Client: The target is a bacterial DUF2493 domain-containing protein, or possibly one domain of it.
Its sequence: MRVAIVGSRDRKDREAVAAAVRALPSGTVVVSGGCDGPDIWAAETARECGLEVVEHLPDLTGCRRRHEYTEAYYARNRVVAADCDQMIAFVNQARKGGTEYTIKQALKAGKPVQIM
The starting antibody Fv: VH: EVQLVESGGGLVKPGGSLKLSCAASGFKFSDMFMSWVRQSPEKRLEWVAEVNPDGDDTYYPDTLTGRFTISRDNAKNTLYLEMTSLRSEDTAMYYCASYFGDLHYWGQGTLVTVSA VL: DIVMTQSPSSLAVSVGEKVTMSCRSSQSVYSSNNDISYLAWFQQKPGQSPKMLIYWADIRLSGVPDRFTGSGSGTDFTLTISSVQAEDLAVYYCKQELGNDTFGGGTKLEIK

Predicted complex (target, then binder):
């Protein structure tokens, strides 16, 4: 079982992310995008619990302009959504930004998403 | 607390040169794209230069290529704009700006007046 | 470079009224790769530096009142203020951020 943990860097509730990871069955693989906030907190907690962590980092090779960096980050978000069987998403109150894009990609692929 | 503080503006004669500085604090300067934006007395806004986080890619509008040079010193958290062959139409408030993703910061500006 | 055209150049409204202003780009600022229109709206109050309100066409920055709404895609964009307040007196600029940044000429909002 591959579970993606994603979320807005606006989140401050590290303990909620940790609790969600600790509730995962043994043998779960945690998929992370490596972003500050929920992504990193989930990866840290998963390693403490002995769960395998897979991180997908953006490929910035050849990026020069600002919009190219944004496209590389969103491409990484598509890989995270594709690499999981289900997703737990820690959203911001505005329900906007890169986390929402990642949620949309997972839902388009028919994968369950738990909103936190 | 994010601050961008410009300095180095003043009165200069046509054909002269001036070097502006922008001191940054309160964020990781080395992660950010940096720009100079100017505002004419007629309140028109114009982007005049951009530099990537590492300082090795710079961009300018065609009309300013060869006259203005943007640079940065990441060790000093400082952005620079070197202006040469100044003309009366370069009279403006010059703002230091930082853009990347959802992070946007502006300074308060430094006035450059080009007058005989 | 992409030319940004704003309209109207100025308008005056009473407190509580709805305001709509437009921004048009000479070519699309939309990326299908990530479904982003690279368009921002700025507010400049008298005596102040410009302040970003909205990025990527419709995303409000933290602390921006919800009466400000950005909309549009591609080449045509709108900033709407649903119920204008006295403190909204400002010039509003759009800026595209696809490649070399370019600004519109601004819309001056006055309060009757």
């Amino acid at each position: 079982m591959r579970v993606a943990i994603v979320g807005s860097r606006d989140r401050k509730d590290r303990e909620a992310v940790a609790a969600a990871v600790r509730a995962l069955p043994s043998g779960t693989v945690v998929v992370s995008g490596g972003c500050d906030g929920p992504d990193i907190w989930a990866a840290e907690t998963a390693r403490e619990c002995g769960l395998e962590v897979v991180e997908h980092l953006p490929d910035l090779t050849g990026c020069r302009r600002r919009h190219e960096y944004t496209e590389a980050y969103y491409a990484r978000n598509r890989v995270v959504a594709a690499d999981c069987d289900q997703m737990i998403a820690f959203v911001n109150q505005a329900r906007k930004g890169g986390t929402e894009y990642t949620i949309k990609q997972a839902l388009k692929a028919g994968k369950p998403v738990q909103i936190m | 607390e994010v601050q961008l503080v410009e300095s180095g503006g003043g009165l200069v004669k046509p054909g002269g040169s001036l070097k502006l500085s922008c001191a940054a604090s309160g964020f990781k300067f080395s992660d950010m794209f940096m720009s100079w934006v100017r505002q004419s007395p007629e309140k028109r806004l114009e982007w005049v230069a951009e530099v990537n986080p590492d300082g090795d890619d710079t961009y300018y509008p065609d009309t300013l290529t060869g006259r203005f040079t943007i640079s940065r010193d990441n060790a000093k958290n400082t952005l620079y704009l070197e202006m040469t062959s100044l003309r009366s139409e370069d009279t403006a408030m010059y703002y230091c700006a930082s853009y990347f993703g959802d992070l946007h910061y502006w300074g308060q500006g430094t006035l450059v007046t080009v007058s005989a | 470079d992409i030319v940004m055209t704003q309209s109207p150049s100025s308008l005056a409204v009473s407190v509580g009224e709805k305001v709509t202003m437009s921004c048009r780009s000479s070519q699309s600022v939309y990326s299908s790769n990530n479904d982003i229109s690279y368009l921002a709206w700025f507010q400049q109050k008298p005596g102040q530096s410009p302040k970003m309100l909205i990025y990527w066409a419709d995303i409000r920055l933290s602390g921006v009142p919800d009466r400000f709404t950005g909309s549009g895609s591609g080449t045509d964009f709108t900033l709407t203020i649903s119920s204008v307040q006295a403190e909204d007196l400002a010039v509003y600029y759009c800026k595209q951020e696809l490649g070399n940044d370019t600004f519109g000429g601004g819309t001056k909002l006055e309060i009757k």
Where is the site?

Consultant: It spans target Arg64 to Arg78, from a loop into a helix, plus Lys96, Tyr101 and Lys104. Structures and outcomes here are all computed predictions, with no binding measured. Numbering is sequential along each chain; binder residues are marked heavy or light.

Client: The first candidate is heavy p.Tyr59Arg + light p.Ile59Tyr. Heavy Tyr59 hydrogen-bonds to target Arg64 and lies against Arg64 and Arg65; light Ile59 touches target Lys96. Which way does affinity move?

Consultant: Downward, in the prediction. Light Tyr59 adds target Gly97, but heavy Arg59 puts positive charge beside target Arg65, which loses three polar contacts. Repulsion is a likely contributor.

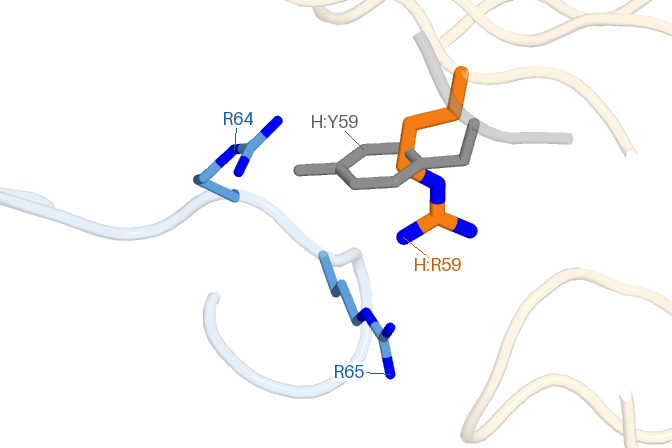
Heavy p.Tyr59Arg beside target Arg64 and Arg65, with the old side chain gray, the new orange and the target blue. Here and below, any dashes link polar atoms that lie close in one sampled model; a bond that most other predictions lack is treated as absent in the text.

Client: Take heavy p.Tyr59Ser + p.Tyr99Arg, replacing that same tyrosine and one resting on target Arg66. True or false: affinity rises?

Consultant: False; predicted affinity stays about level. Heavy Ser59 hydrogen-bonds to target Arg65, perhaps offsetting the lost ring, and heavy Arg99 still meets Arg66.

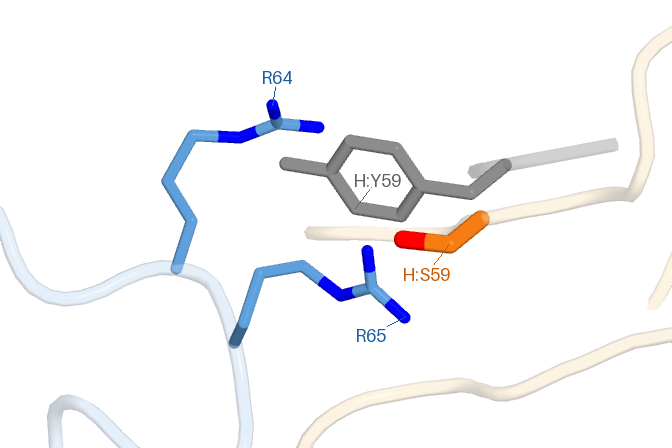
Heavy p.Tyr59Ser with target Arg64 and Arg65.

Client: In light p.Asn34Pro + p.Leu61Gln, the asparagine lies against target Tyr74 and the leucine has no steady contact. What is the impact?

Consultant: Predicted binding strength increases, making this the parent sequence. Light Pro34 nestles against target Glu71, Tyr74 and Tyr101, and light Tyr38 gains a hydrogen bond to Glu71. Light Gln61 only grazes target Lys96. Proline's rigid ring plausibly suits this aromatic patch, though neither change is isolated.

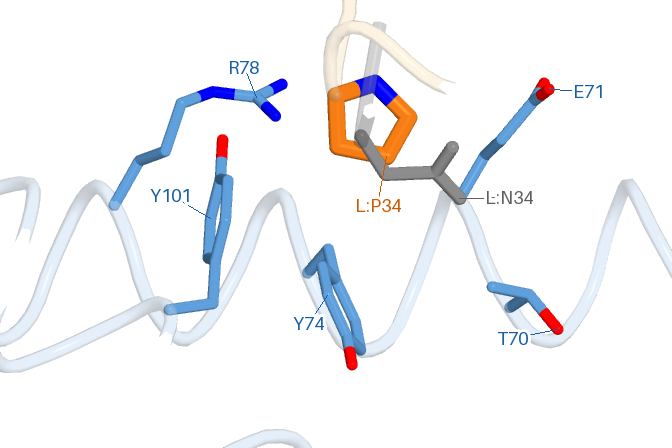
Light p.Asn34Pro with target Glu71, Tyr74 and Tyr101.

Client: Heavy p.Tyr59Gly + light p.Ile36Tyr replaces the tyrosine bonded to target Arg64 and an isoleucine brushing target Thr70. Which direction?

Consultant: Sharply downward, as modelled. Light Tyr36 reaches target Tyr101, but heavy Gly59 holds no steady contact, and light Gly99 loses its backbone bond to target Arg65. Weaker support for the arginine loop may be responsible.

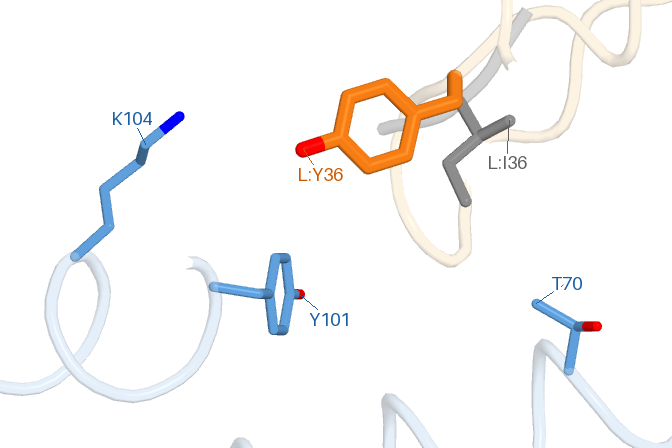
Light p.Ile36Tyr with target Thr70, Tyr101 and Lys104.

Client: With light p.Arg60Ile + p.Leu98Phe, the arginine skims target Lys96 and the leucine sits against target His67. True or false: affinity improves?

Consultant: False; computed affinity is about the same, so the parent sequence stays. Light Ile60 makes a backbone hydrogen bond to Lys96, and light Phe98 keeps the His67 contact, suggesting either hydrophobic side chain fits.

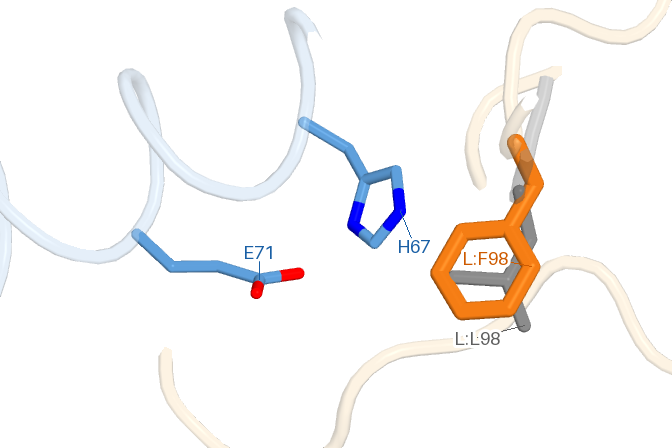
Light p.Leu98Phe with target His67 and Glu71.

Client: What does light p.Ile36Arg + p.Ser62Asp do? The isoleucine brushes target Thr70; the serine hydrogen-bonds to target Lys96.

Consultant: Predicted binding strength decreases. Light Arg36 sits near the like-charged target Lys104, while light Asp62 touches target Ala94 and forms no salt bridge to Lys96. Repulsion and the lost hydrogen bond could both matter.

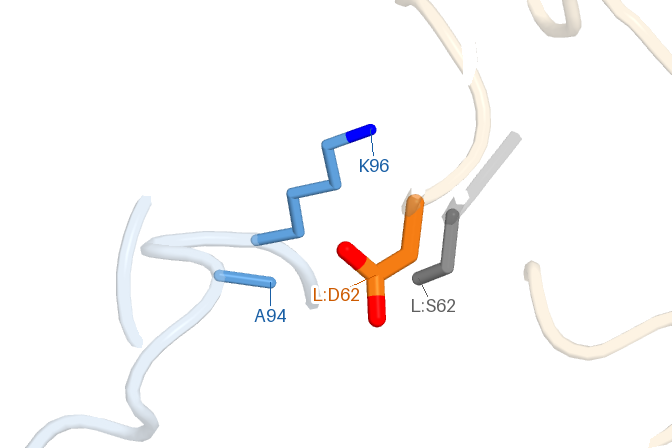
Light p.Ser62Asp with target Ala94 and Lys96.

Client: In heavy p.Tyr99Thr + light p.Ser31Asn, the tyrosine rests on target Arg66 and the serine hydrogen-bonds to target Glu71. Where does affinity go?

Consultant: Upward, by prediction, and this becomes the parent sequence. Heavy Thr99 makes a backbone hydrogen bond to Arg66, which heavy Phe100 now also touches. Light Asn31 keeps the Glu71 bond and adds close contact. The smaller threonine may let Arg66 settle in, but either change could account for the gain.

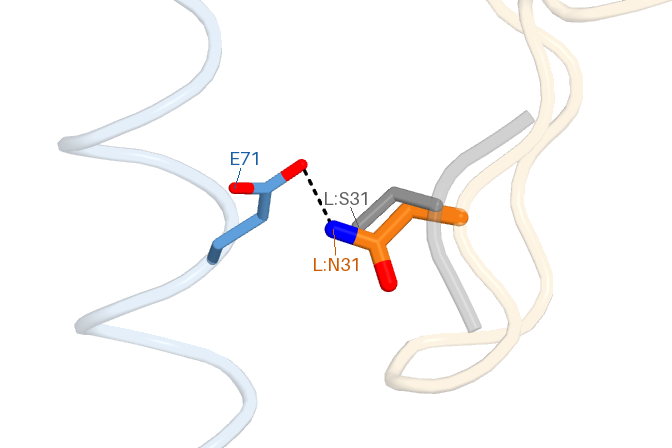
Light p.Ser31Asn with target Glu71.

Client: Heavy p.Thr99Tyr + light p.Asn31Gly alters those same residues, bonded to target Arg66 and Glu71. True or false: affinity climbs?

Consultant: False; predicted affinity drops steeply. Heavy Tyr99 touches Arg66 without the backbone bond, and light Gly31 hardly reaches Glu71. A new salt bridge from light Glu97 to Arg66 apparently cannot replace two hydrogen bonds.

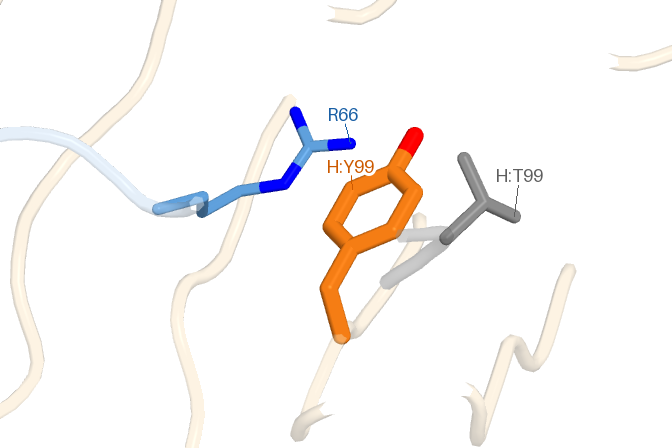
Heavy p.Thr99Tyr with target Arg66, the old binder overlaid on the new pose.

Client: Consider light p.Pro34Leu + p.Gly99Asp. The proline contacts target Glu71, Tyr74 and Tyr101; the glycine's backbone bonds to target Arg65, Arg66 and His67. What is the effect?

Consultant: Modelled binding strength decreases greatly. Light Leu34 trades Tyr101 for target Thr70, and light Tyr38 loses Glu71. Light Asp99 forms a salt bridge to Arg65, but the backbone bonds vanish, perhaps because they need glycine's small size or flexibility.

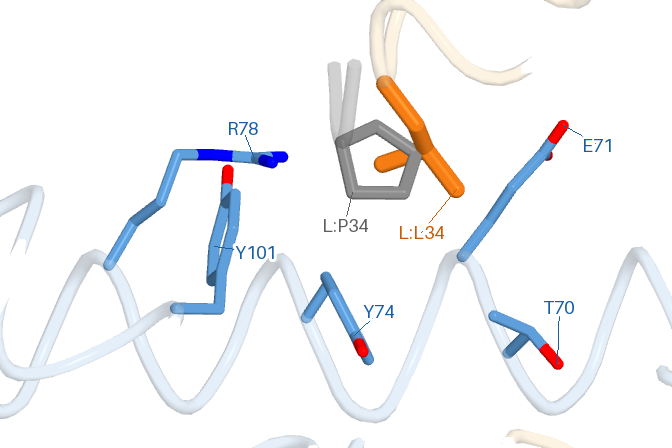
Light p.Pro34Leu with target Thr70, Glu71, Tyr74 and Tyr101.

Client: Light p.Tyr38Lys + p.Gly99Gln replaces that glycine and a tyrosine that lies against target His67 and Glu71, hydrogen-bonding to the latter. Up or down?

Consultant: Far down, in the prediction. Light Lys38 only skims target His67 and Thr70, without pairing with Glu71, and light Gln99 scarcely meets target Arg65. Losing both ring packing and backbone bonds probably explains it.

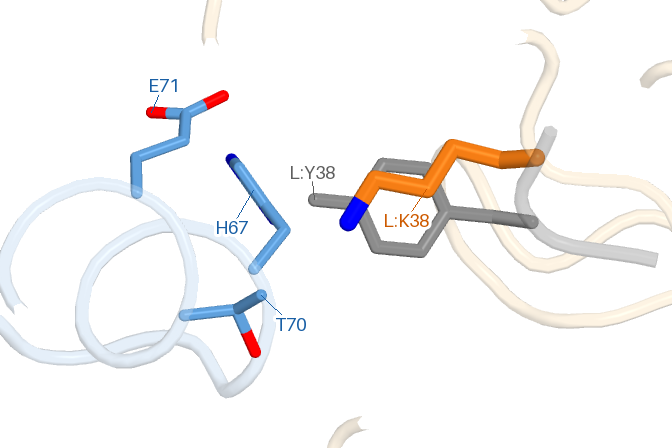
Light p.Tyr38Lys with target His67, Thr70 and Glu71.

Client: In heavy p.Phe33Ile + p.Tyr59Ser, the phenylalanine contacts target Arg66 and Tyr69, and the tyrosine Arg64 and Arg65. True or false: affinity gains?

Consultant: False; computed affinity falls a long way. Heavy Ile33 keeps both partners, but heavy Ser59 has no steady contact, and heavy Thr99 and Phe100 lose their Arg66 contacts. Ser59 appeared earlier in a level candidate, so the missing phenylalanine may matter, although the parent sequence differs too.

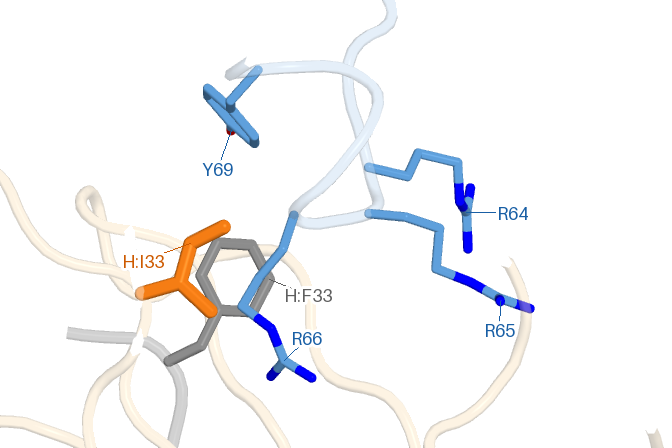
Heavy p.Phe33Ile with target Arg66 and Tyr69.

Client: How does heavy p.Tyr59Thr + light p.Gly99Ala affect binding? The tyrosine holds target Arg64 and Arg65; the glycine bonds to Arg65, Arg66 and His67.

Consultant: Predicted strength decreases. Heavy Thr59 just grazes both its arginines, and light Ala99 only brushes Arg65. Even a methyl group seems to disturb the backbone bonds, though the lost tyrosine may share the cost.

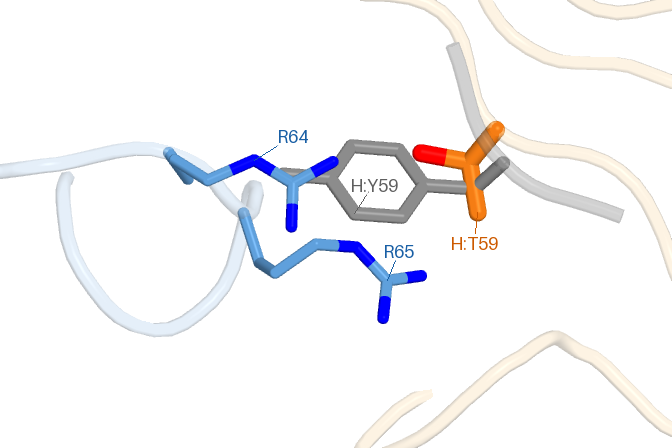
Heavy p.Tyr59Thr with target Arg64 and Arg65.

Client: With light p.Asn31Phe + p.Asn100Gly, the old residues hydrogen-bond to target Glu71 and Arg65 respectively. Which way does affinity shift?

Consultant: Steeply downward, as computed. Light Phe31 touches Glu71 but cannot donate a side-chain hydrogen bond. Light Gly100 hardly meets Arg65, which also loses its bond to light Gly99. Both charged residues likely miss their polar partners.

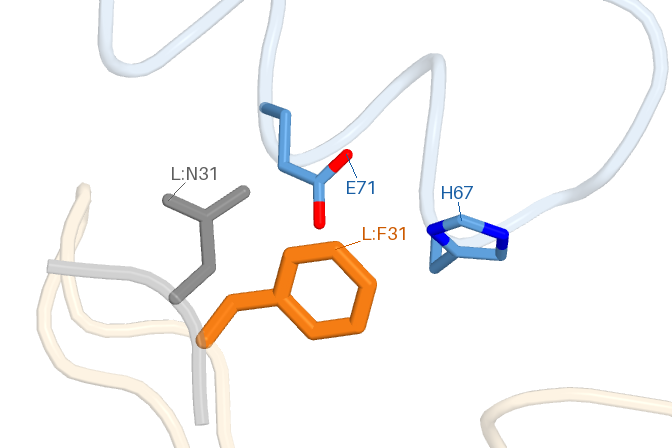
Light p.Asn31Phe with target His67 and Glu71.

Client: In light p.Asn33Ser + p.Pro34Ser, the asparagine touches target Arg78, and the proline Glu71, Tyr74 and Tyr101. True or false: affinity increases?

Consultant: False; predicted affinity holds roughly steady. Light Ser33 makes backbone bonds to Arg78 and Tyr101, while light Ser34 hydrogen-bonds to Glu71 and keeps Tyr74. Polar contacts seem to substitute for proline's packing.

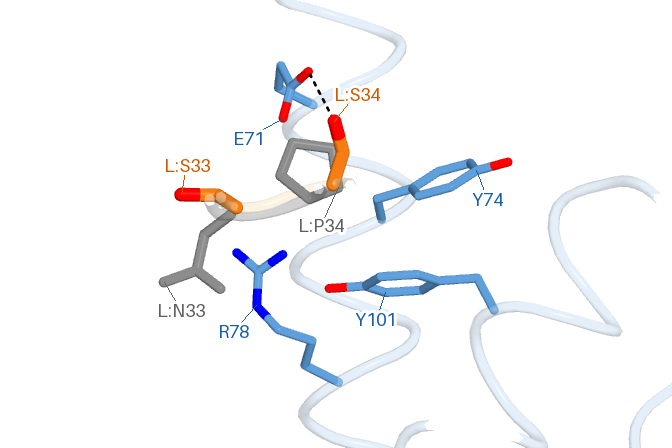
Light p.Asn33Ser + p.Pro34Ser with target Glu71, Tyr74, Arg78 and Tyr101.

Client: Which design comes out best?

Consultant: The one carrying heavy p.Tyr99Thr and light p.Ser31Asn + p.Asn34Pro + p.Leu61Gln. It is predicted to bind far better than the start, with a confidently modelled interface.
Its sequence: VH: EVQLVESGGGLVKPGGSLKLSCAASGFKFSDMFMSWVRQSPEKRLEWVAEVNPDGDDTYYPDTLTGRFTISRDNAKNTLYLEMTSLRSEDTAMYYCASTFGDLHYWGQGTLVTVSA VL: DIVMTQSPSSLAVSVGEKVTMSCRSSQSVYNSNPDISYLAWFQQKPGQSPKMLIYWADIRQSGVPDRFTGSGSGTDFTLTISSVQAEDLAVYYCKQELGNDTFGGGTKLEIK

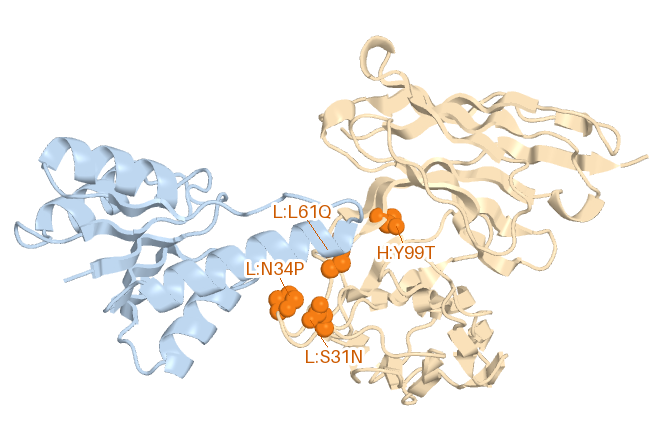
The final complex, target pale blue and binder pale orange, with side chains that differ from the start as orange spheres.

Client: What does this target want from a binder?

Consultant: The predictions favor acidic and aromatic partners around target Arg64 to Arg66: heavy Glu50, Asp57 and light Asp101 for salt bridges, and heavy Phe33, Tyr59 and Phe100 for packing. Hydrogen bonds there come from light Asn100 and the backbones of heavy Thr99 and light Gly99.

On the helix, target Glu71 suits hydrogen-bond donors, light Asn31 and Tyr38. Target His67 accepts leucine or phenylalanine at light 98, and Tyr74 suits a compact residue at light 34: proline, or serine alongside light Ser33.

Because the changes come in pairs, individual effects remain inferences. Still, the predictions argue against any side chain at light 99, losing the hydrogen bonds to Glu71, or adding positive charge beside target Arg65 or Lys104.